# Designing a minibinder against a phage head-tail connector protein

Our target was the phage gp6-like head-tail connector protein from Paenibacillus.

Target sequence: MAGLKVITPPPVEPVTLGEVKTQLRIDADDTDYDDILSPLIVAAREWCEGYQNRAYITQTLELALDEWPCKGVINLPRPELQSVTSLTYFNADGASAVWPNENYVVDDYSFVARLVKAKGVPWPSECLTAANGIRVRYVAGYGDSGDDVPQKIKQAIMLLTIHWYENGMCDPPPAVKSLLQLDRVMLA

Starting binder sequence: SNSKYSEEEMRRKMEQLINGELSDEEIAEFLEMVEEDLDLFVKVLETMSEEEQEEIVQRFAEYKERQNQ

Computed backbone of the complex, before any changes:
């Protein structure tokens, strides 16, 4: 059983408030709608990230596992992987340890990045705490700014933001899903 | 105002996709067309019925699944 948390959220959005205001023909210095639009941009981005199973702007994620996988592979959800920060495990006694990075290899060639145990290296033998005793902290995203995010994703976020602004938060229009479908990461 | 493709041309490709008339190679070509003018794609898609729009989503999903096999 695995769980995923956002540890450090993206500091900016793929689509800026200014860009949305331009699309809606709201003057840049007219701030009357900022408090409505900014949360919608965040909500639209979160919806798109969830639908596509990807991280867009650089953010820090933490994957928690209950047990070491038999096959020696930990899949890291929400590509694109940038780096693995640490692999930490928590013993039943309450102690924790960072597993040194020489004990594993990071595979960022696969659709879903993998953390792979080095050949001939056993998993730690300590008795793990009952739940979430294995923690992988990693950085994911296309990059630090909207310029790094593919245009199809930015268009989907823009369209969804405007749709929700005009209609309230309802089912996303099919155009949003069409834009996101081809690069969607399907989890088995 | 974008001169590369017309609305009529985009709509015809979408209708062909819905009707199962495009080969996988032709779907790949259509997807390149979409990437080249995303605004036109969205504009034309929004003129179609909700049922047609959902069918486009389904056809893209089916294409993606075939490419991953």
């Amino acid at each position: 059983m695995a769980g995923l948390k956002v540890i450090t959220p993206p500091p900016v959005e793929p689509v800026t408030l200014g860009e949305v205001k331009t699309q809606l023909r709201i003057d840049a210095d007219d701030t009357d709608y900022d408090d409505i639009l900014s949360p919608l941009i965040v909500a639209a981005r979160e919806w798109c990230e969830g639908y596509q199973n990807r991280a867009y702007i650089t953010q820090t994620l933490e994957l928690a596992l209950d047990e070491w996988p038999c096959k020696g592979v930990i899949n890291l959800p929400r590509p694109e992987l940038q780096s693995v920060t640490s692999l930490t495990y928590f013993n039943a006694d309450g102690a924790s340890a960072v597993w040194p990075n020489e004990n594993y290899v990071v595979d960022d060639y696969s659709f879903v990045a993998r953390l792979v145990k080095a050949k001939g290296v056993p998993w730690p033998s300590e008795c793990l705490t009952a739940a979430n005793g294995i923690r992988v902290r990693y950085v994911a995203g296309y990059g630090d700014s909207g310029d790094d995010v593919p245009q199809k994703i930015k268009q989907a976020i823009m369209l969804l933001t405007i749709h929700w602004y005009e209609n309230g938060m309802c089912d996303p229009p099919p155009a949003v899903k069409s834009l996101l479908q081809l690069d969607r990461v399907m989890l088995a | 105002s974008n001169s590369k493709y017309s609305e009529e041309e985009m709509r015809r490709k979408m209708e062909q996709l819905i009707n199962g008339e495009l080969s996988d190679e032709e779907i790949a070509e259509f997807l390149e067309m979409v990437e080249e003018d995303l605004d036109l794609f969205v504009k034309v898609l929004e003129t179609m019925s909700e049922e047609e729009q959902e069918e486009i989503v389904q056809r893209f999903a089916e294409y993606k699944e075939r490419q991953n096999q």

Every structure and binding outcome here was predicted by computer rather than measured.

## Round 1: E35D and E55A

Once E35D and E55A were introduced, the predicted interaction with the target strengthened greatly. The starting binder had no reliable placement, but now its Asp35, in helix 2, formed a salt bridge with target Lys152. Aspartate holds glutamate's charge on a shorter side chain, which may have suited that pairing. Binder Ala55, in helix 4, made no lasting contact, although we cannot rule out its contribution. This design became our baseline.

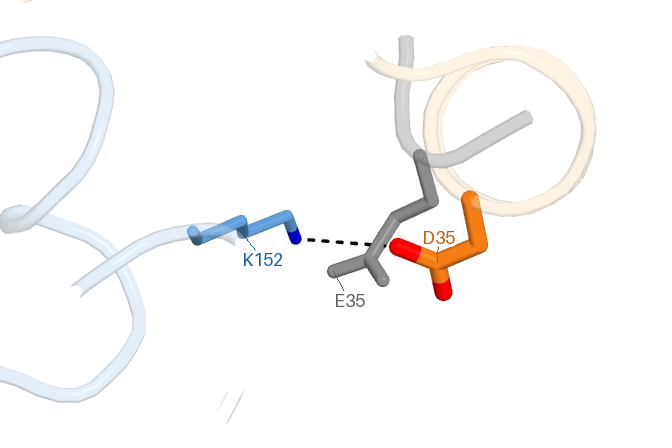
Here is E35D beside target Lys152, with the old side chain gray, the new one orange and the target blue. In every panel, a dashed line is a polar contact in that particular model; the description keeps to bonds found in a majority of the models.

## Round 2: F30H and L31M

With F30H and L31M, both in helix 2, binding was expected to fall far below the baseline. Binder Leu31 had rested against target Leu182, a hydrophobic pairing, while Phe30 had no regular partner on the target. The variant could not be placed reliably, and either substitution could have been responsible. We kept the baseline.

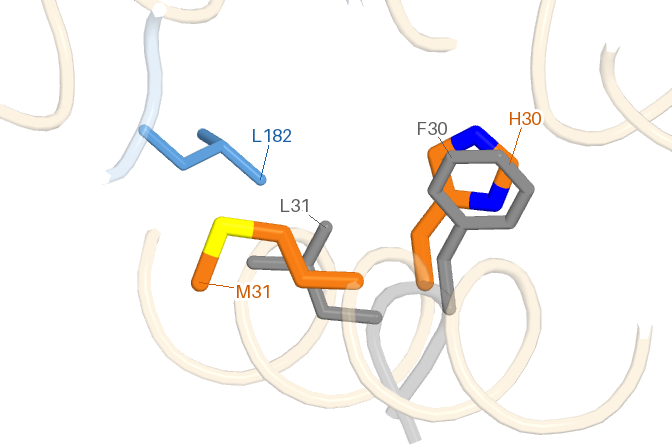
Here we see L31M and F30H with target Leu182.

## Round 3: L31M and L40V

Against the target, L31M and L40V made for a much worse predicted binder, with no convincing bound arrangement. Flexible methionine may have fitted target Leu182 less snugly than branched leucine. Binder Leu40, in helix 3, had no persistent target contact, so shortening it might have acted through the binder's own fold. Neither substitution was retained.

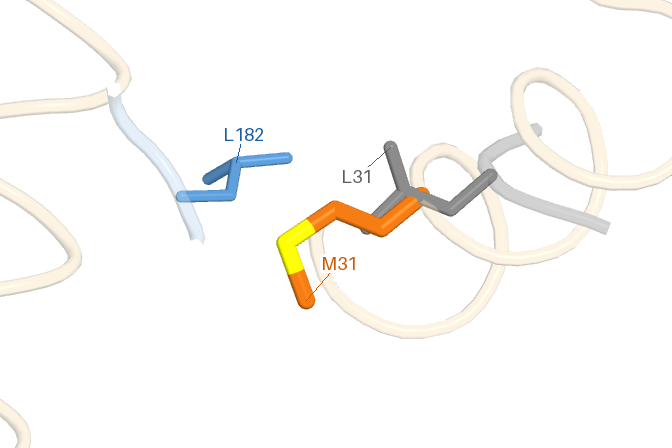
This view shows L31M near target Leu182.

## Round 4: E54Q and Q67M

The binder was modified in helix 4 through E54Q and Q67M, and its predicted affinity fell sharply. Its Gln54 lay against target Pro174, as Glu54 had, and position 67 engaged the target in neither form.

The differences appeared elsewhere. Binder Phe41 gained contact with target Ser178 while Leu45 lost it, and binder Glu46 and Glu50 parted from target Leu159 and Pro174, respectively. That suggested an unfavorable shift across the interface, and the baseline stood.

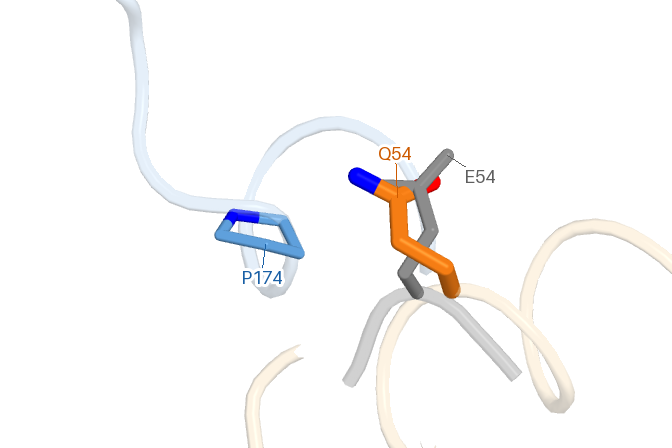
E54Q appears alongside target Pro174.

## Round 5: K4L and L31M

Predicted binding by the K4L and L31M variant trailed far behind the baseline, and its position on the target became uncertain. Binder Lys4 sat in a loop with no stable target contact. The recurring change opposite target Leu182 made L31M the natural suspect, though it had not been tested alone. We carried neither forward.

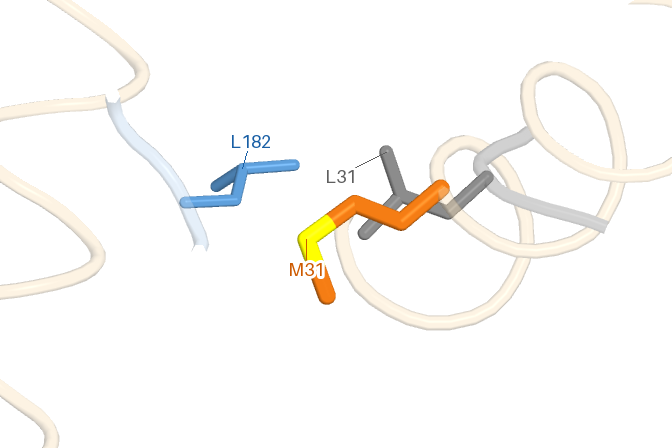
We are looking at L31M and target Leu182.

## Round 6: F30H and L40V

Once F30H and L40V were introduced, the modelled interaction weakened greatly. No dependable complex emerged, even though neither original residue had consistently touched the target. The contacts do not explain this; perhaps these hydrophobic side chains supported the binder's helices. The baseline stayed.

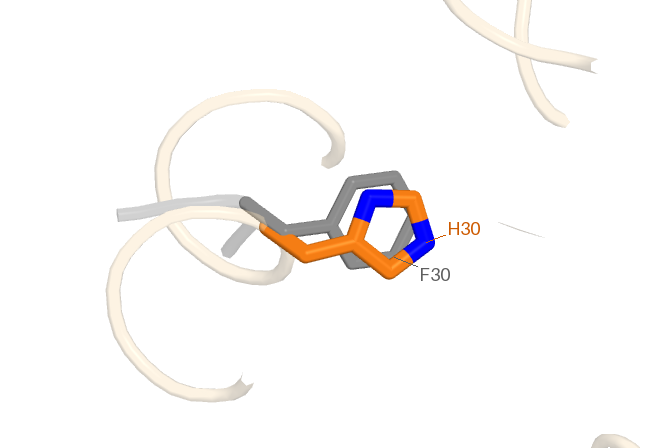
F30H is shown with no target residue near enough to draw.

## Round 7: D35Q and K64Q

For the D35Q and K64Q variant, binding was expected to decrease steeply from the baseline. Neutral Gln35 only grazed target Lys152, and the salt bridge was gone. In helix 4, binder Gln64 preserved lysine's packing against target Leu182 and its hydrogen bonds to the backbone of Leu182 and Arg184, and it added hydrogen bonding to target Gln181.

The rearrangement from round 4 also returned around target Ser178, Leu159 and Pro174. The added hydrogen bonds apparently could not offset the lost charges and packing, and the variant was dropped.

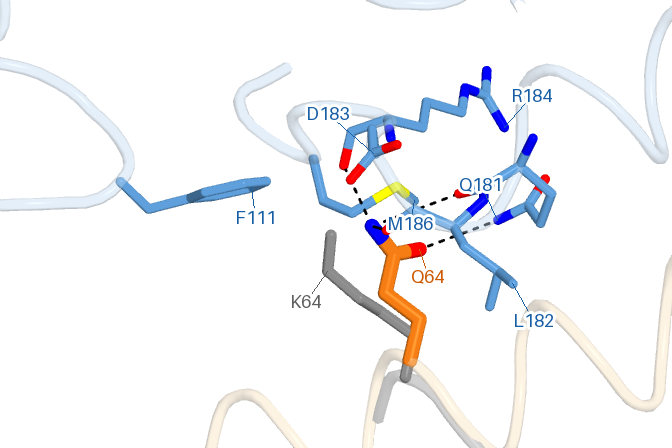
Here is K64Q among target residues including Gln181, Leu182 and Arg184.

## Round 8: E46Q and E54Q

Against the target, E46Q and E54Q made for a better predicted binder. Binder position 46, in helix 3, still met target Leu159, and position 54 still met target Pro174. Both partners are nonpolar, so a neutral amide may have been easier to accommodate than a charged carboxylate.

Remember, though, that E54Q had fared badly alongside Q67M, so any benefit from it seemed to depend on context. This pair joined E35D and E55A in the new baseline.

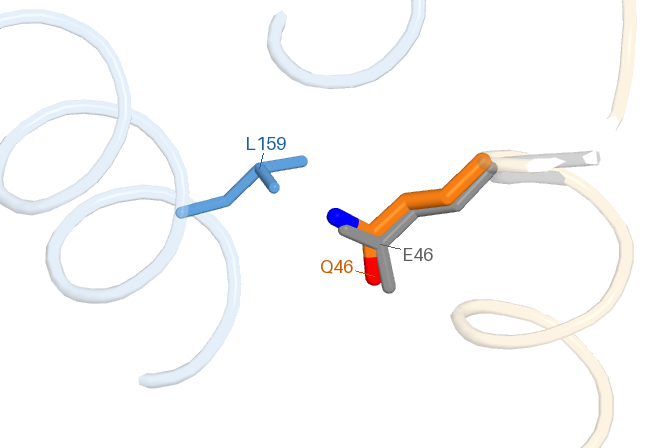
This close-up shows E46Q with target Leu159.

## Round 9: K4L and L31M

The new baseline was modified through K4L and L31M, and its computed affinity dropped steeply. As in round 5, changing the loop lysine and the leucine facing target Leu182 left no trustworthy placement. The new glutamines did not rescue this pair, and we set it aside.

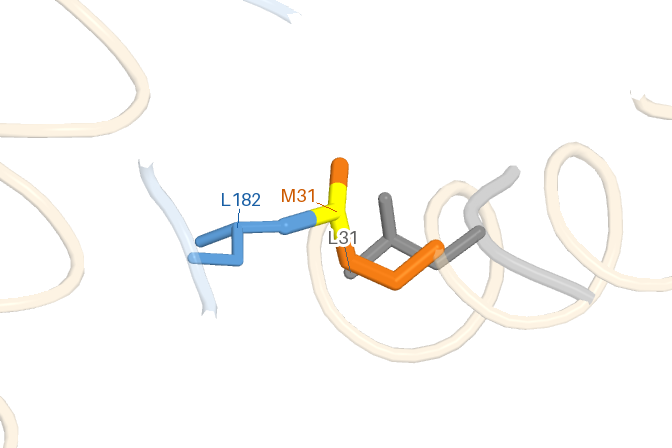
L31M is drawn next to target Leu182.

## Round 10: Q46E and Y63A

Modelled binding by the Q46E and Y63A variant fell far short of the baseline. Q46E restored a charge where the binder had met target Leu159, while Y63A removed a helix 4 ring that had only brushed target Leu182. No clear binding geometry remained. Earlier designs had docked with Glu46, so that charge alone was an incomplete explanation. We kept neither substitution.

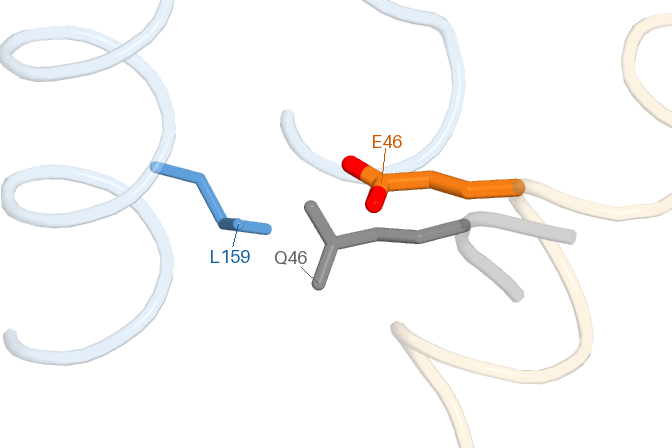
Here we have Q46E and target Leu159.

## Round 11: Y63A and Q67M

Once Y63A and Q67M were introduced, the predicted interaction weakened severely, and the binder could not be positioned with confidence. Its Tyr63 had made only glancing contact with target Leu182, and Gln67 had no steady partner there. The tyrosine may have braced the binder itself, but Q67M had also accompanied an earlier loss. The baseline held.

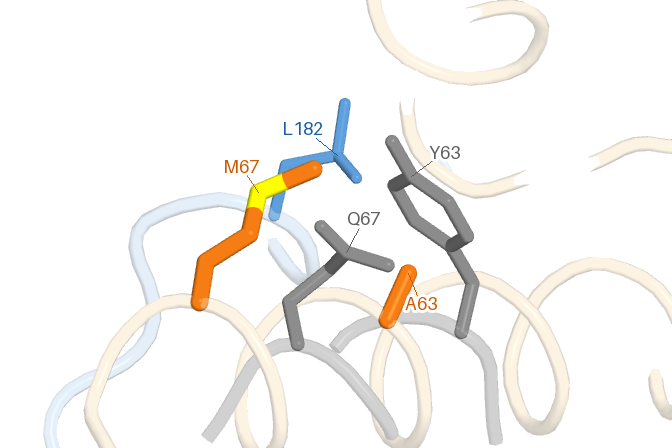
Y63A and Q67M are shown with target Leu182.

## Round 12: E29R and Q46E

With E29R and Q46E, binding was expected to drop far below the baseline, and no reliable complex was found. E29R reversed a helix 2 charge that had no sustained target contact. Q46E again put an acid at the position facing target Leu159, a plausible cost that we cannot separate from the reversal. Both were discarded.

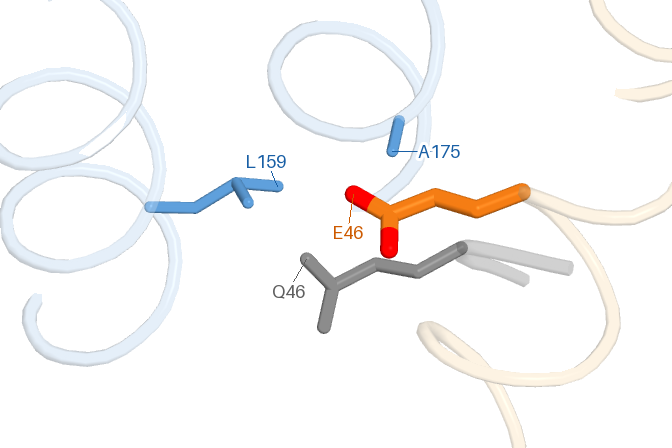
This view places Q46E with target Leu159 and Ala175.

## Round 13: E25K and Q46E

E25K and Q46E made for a far poorer predicted binder, again without a settled placement. Binder Glu25, in helix 2, had no lasting target contact, whereas Gln46 had lain against target Leu159. Notice that every variant combining Glu46 with Gln54, including round 4, had fared badly, though always with another substitution present. Our baseline was unchanged.

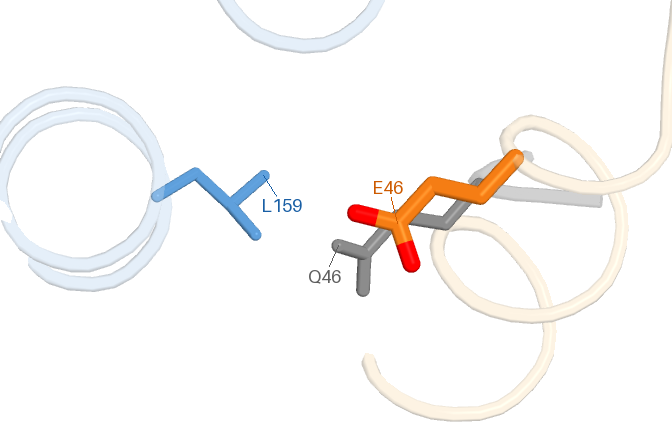
Q46E appears here beside target Leu159.

## Round 14: L31M and Q54E

The binder was modified through L31M and Q54E, and its predicted affinity fell. This time it stayed docked, with its Met31 against target Leu182 and its Glu54 against target Pro174, like the residues they replaced. Methionine could therefore make this contact. A poorer fit or the restored charge might explain the decline, and we retained the baseline.

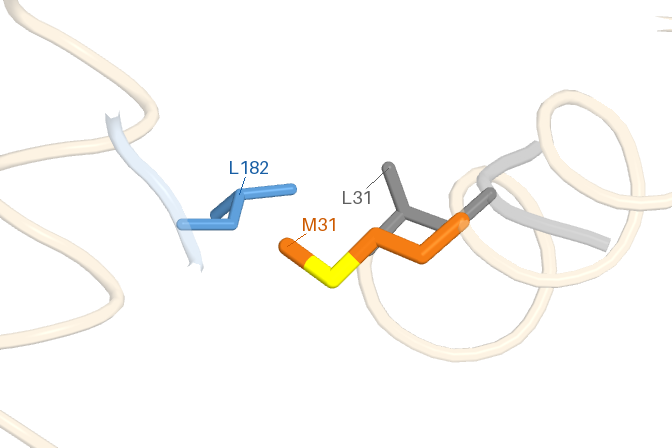
We see L31M together with target Leu182.

## Round 15: L31W and Y63W

Computed binding by the L31W and Y63W variant lagged far behind the baseline, with no credible bound arrangement. Both original residues had bordered target Leu182, Leu31 firmly and Tyr63 lightly, so the bulky tryptophans may have crowded that region. Neither was adopted.

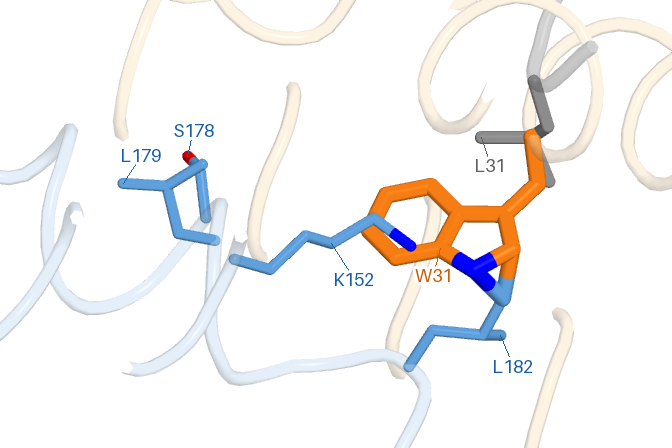
L31W is shown with target Lys152, Ser178, Leu179 and Leu182.

## What this target wants from a binder

The best design came from round 8. It carried E35D, E46Q, E54Q and E55A, and was predicted to bind far better than the start, with a confidently modelled interface.

Final binder sequence: SNSKYSEEEMRRKMEQLINGELSDEEIAEFLEMVDEDLDLFVKVLQTMSEEEQQAIVQRFAEYKERQNQ

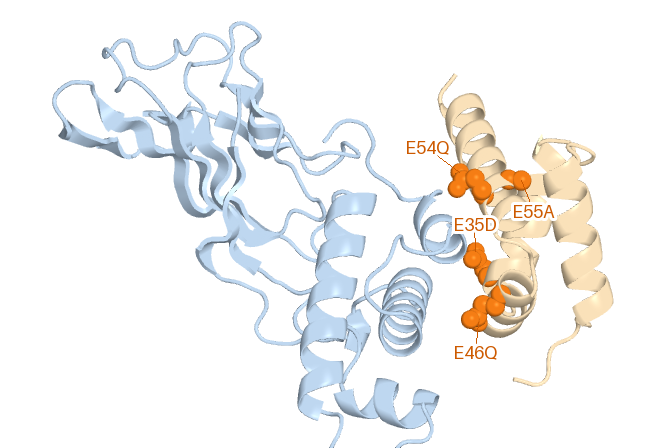
The whole final complex shows the target in pale blue, the binder in pale orange and the substituted side chains as orange spheres.

The predictions favored a largely hydrophobic center. Binder Leu31 and Phe60 met target Leu182, binder Phe41 and Val42 covered target Leu179, and binder Leu45, Val57 and Ala61 lined the target helix from Pro174 to Gln181. Binder Leu38 rested against target Gln151, Lys152 and Gln155.

Around that center, they favored polar partners: binder Asp35 paired with target Lys152, binder Asp39 hydrogen-bonded to target Gln155, and binder Gln53 and Lys64 reached the target's backbone. Glutamines at binder positions 46 and 54 were preferred together beside target Leu159 and Pro174, although binder Glu50 also touched that proline. Many of these positions were never varied, and substitutions always came in pairs, so individual preferences remain inferences.

Finally, the predictions argued against replacing binder Leu31 with methionine or tryptophan, neutralizing Asp35 and Lys64 together, or restoring an acid at 46 or 54. They also favored keeping binder Phe30, Leu40 and Tyr63, however little those side chains touched the target.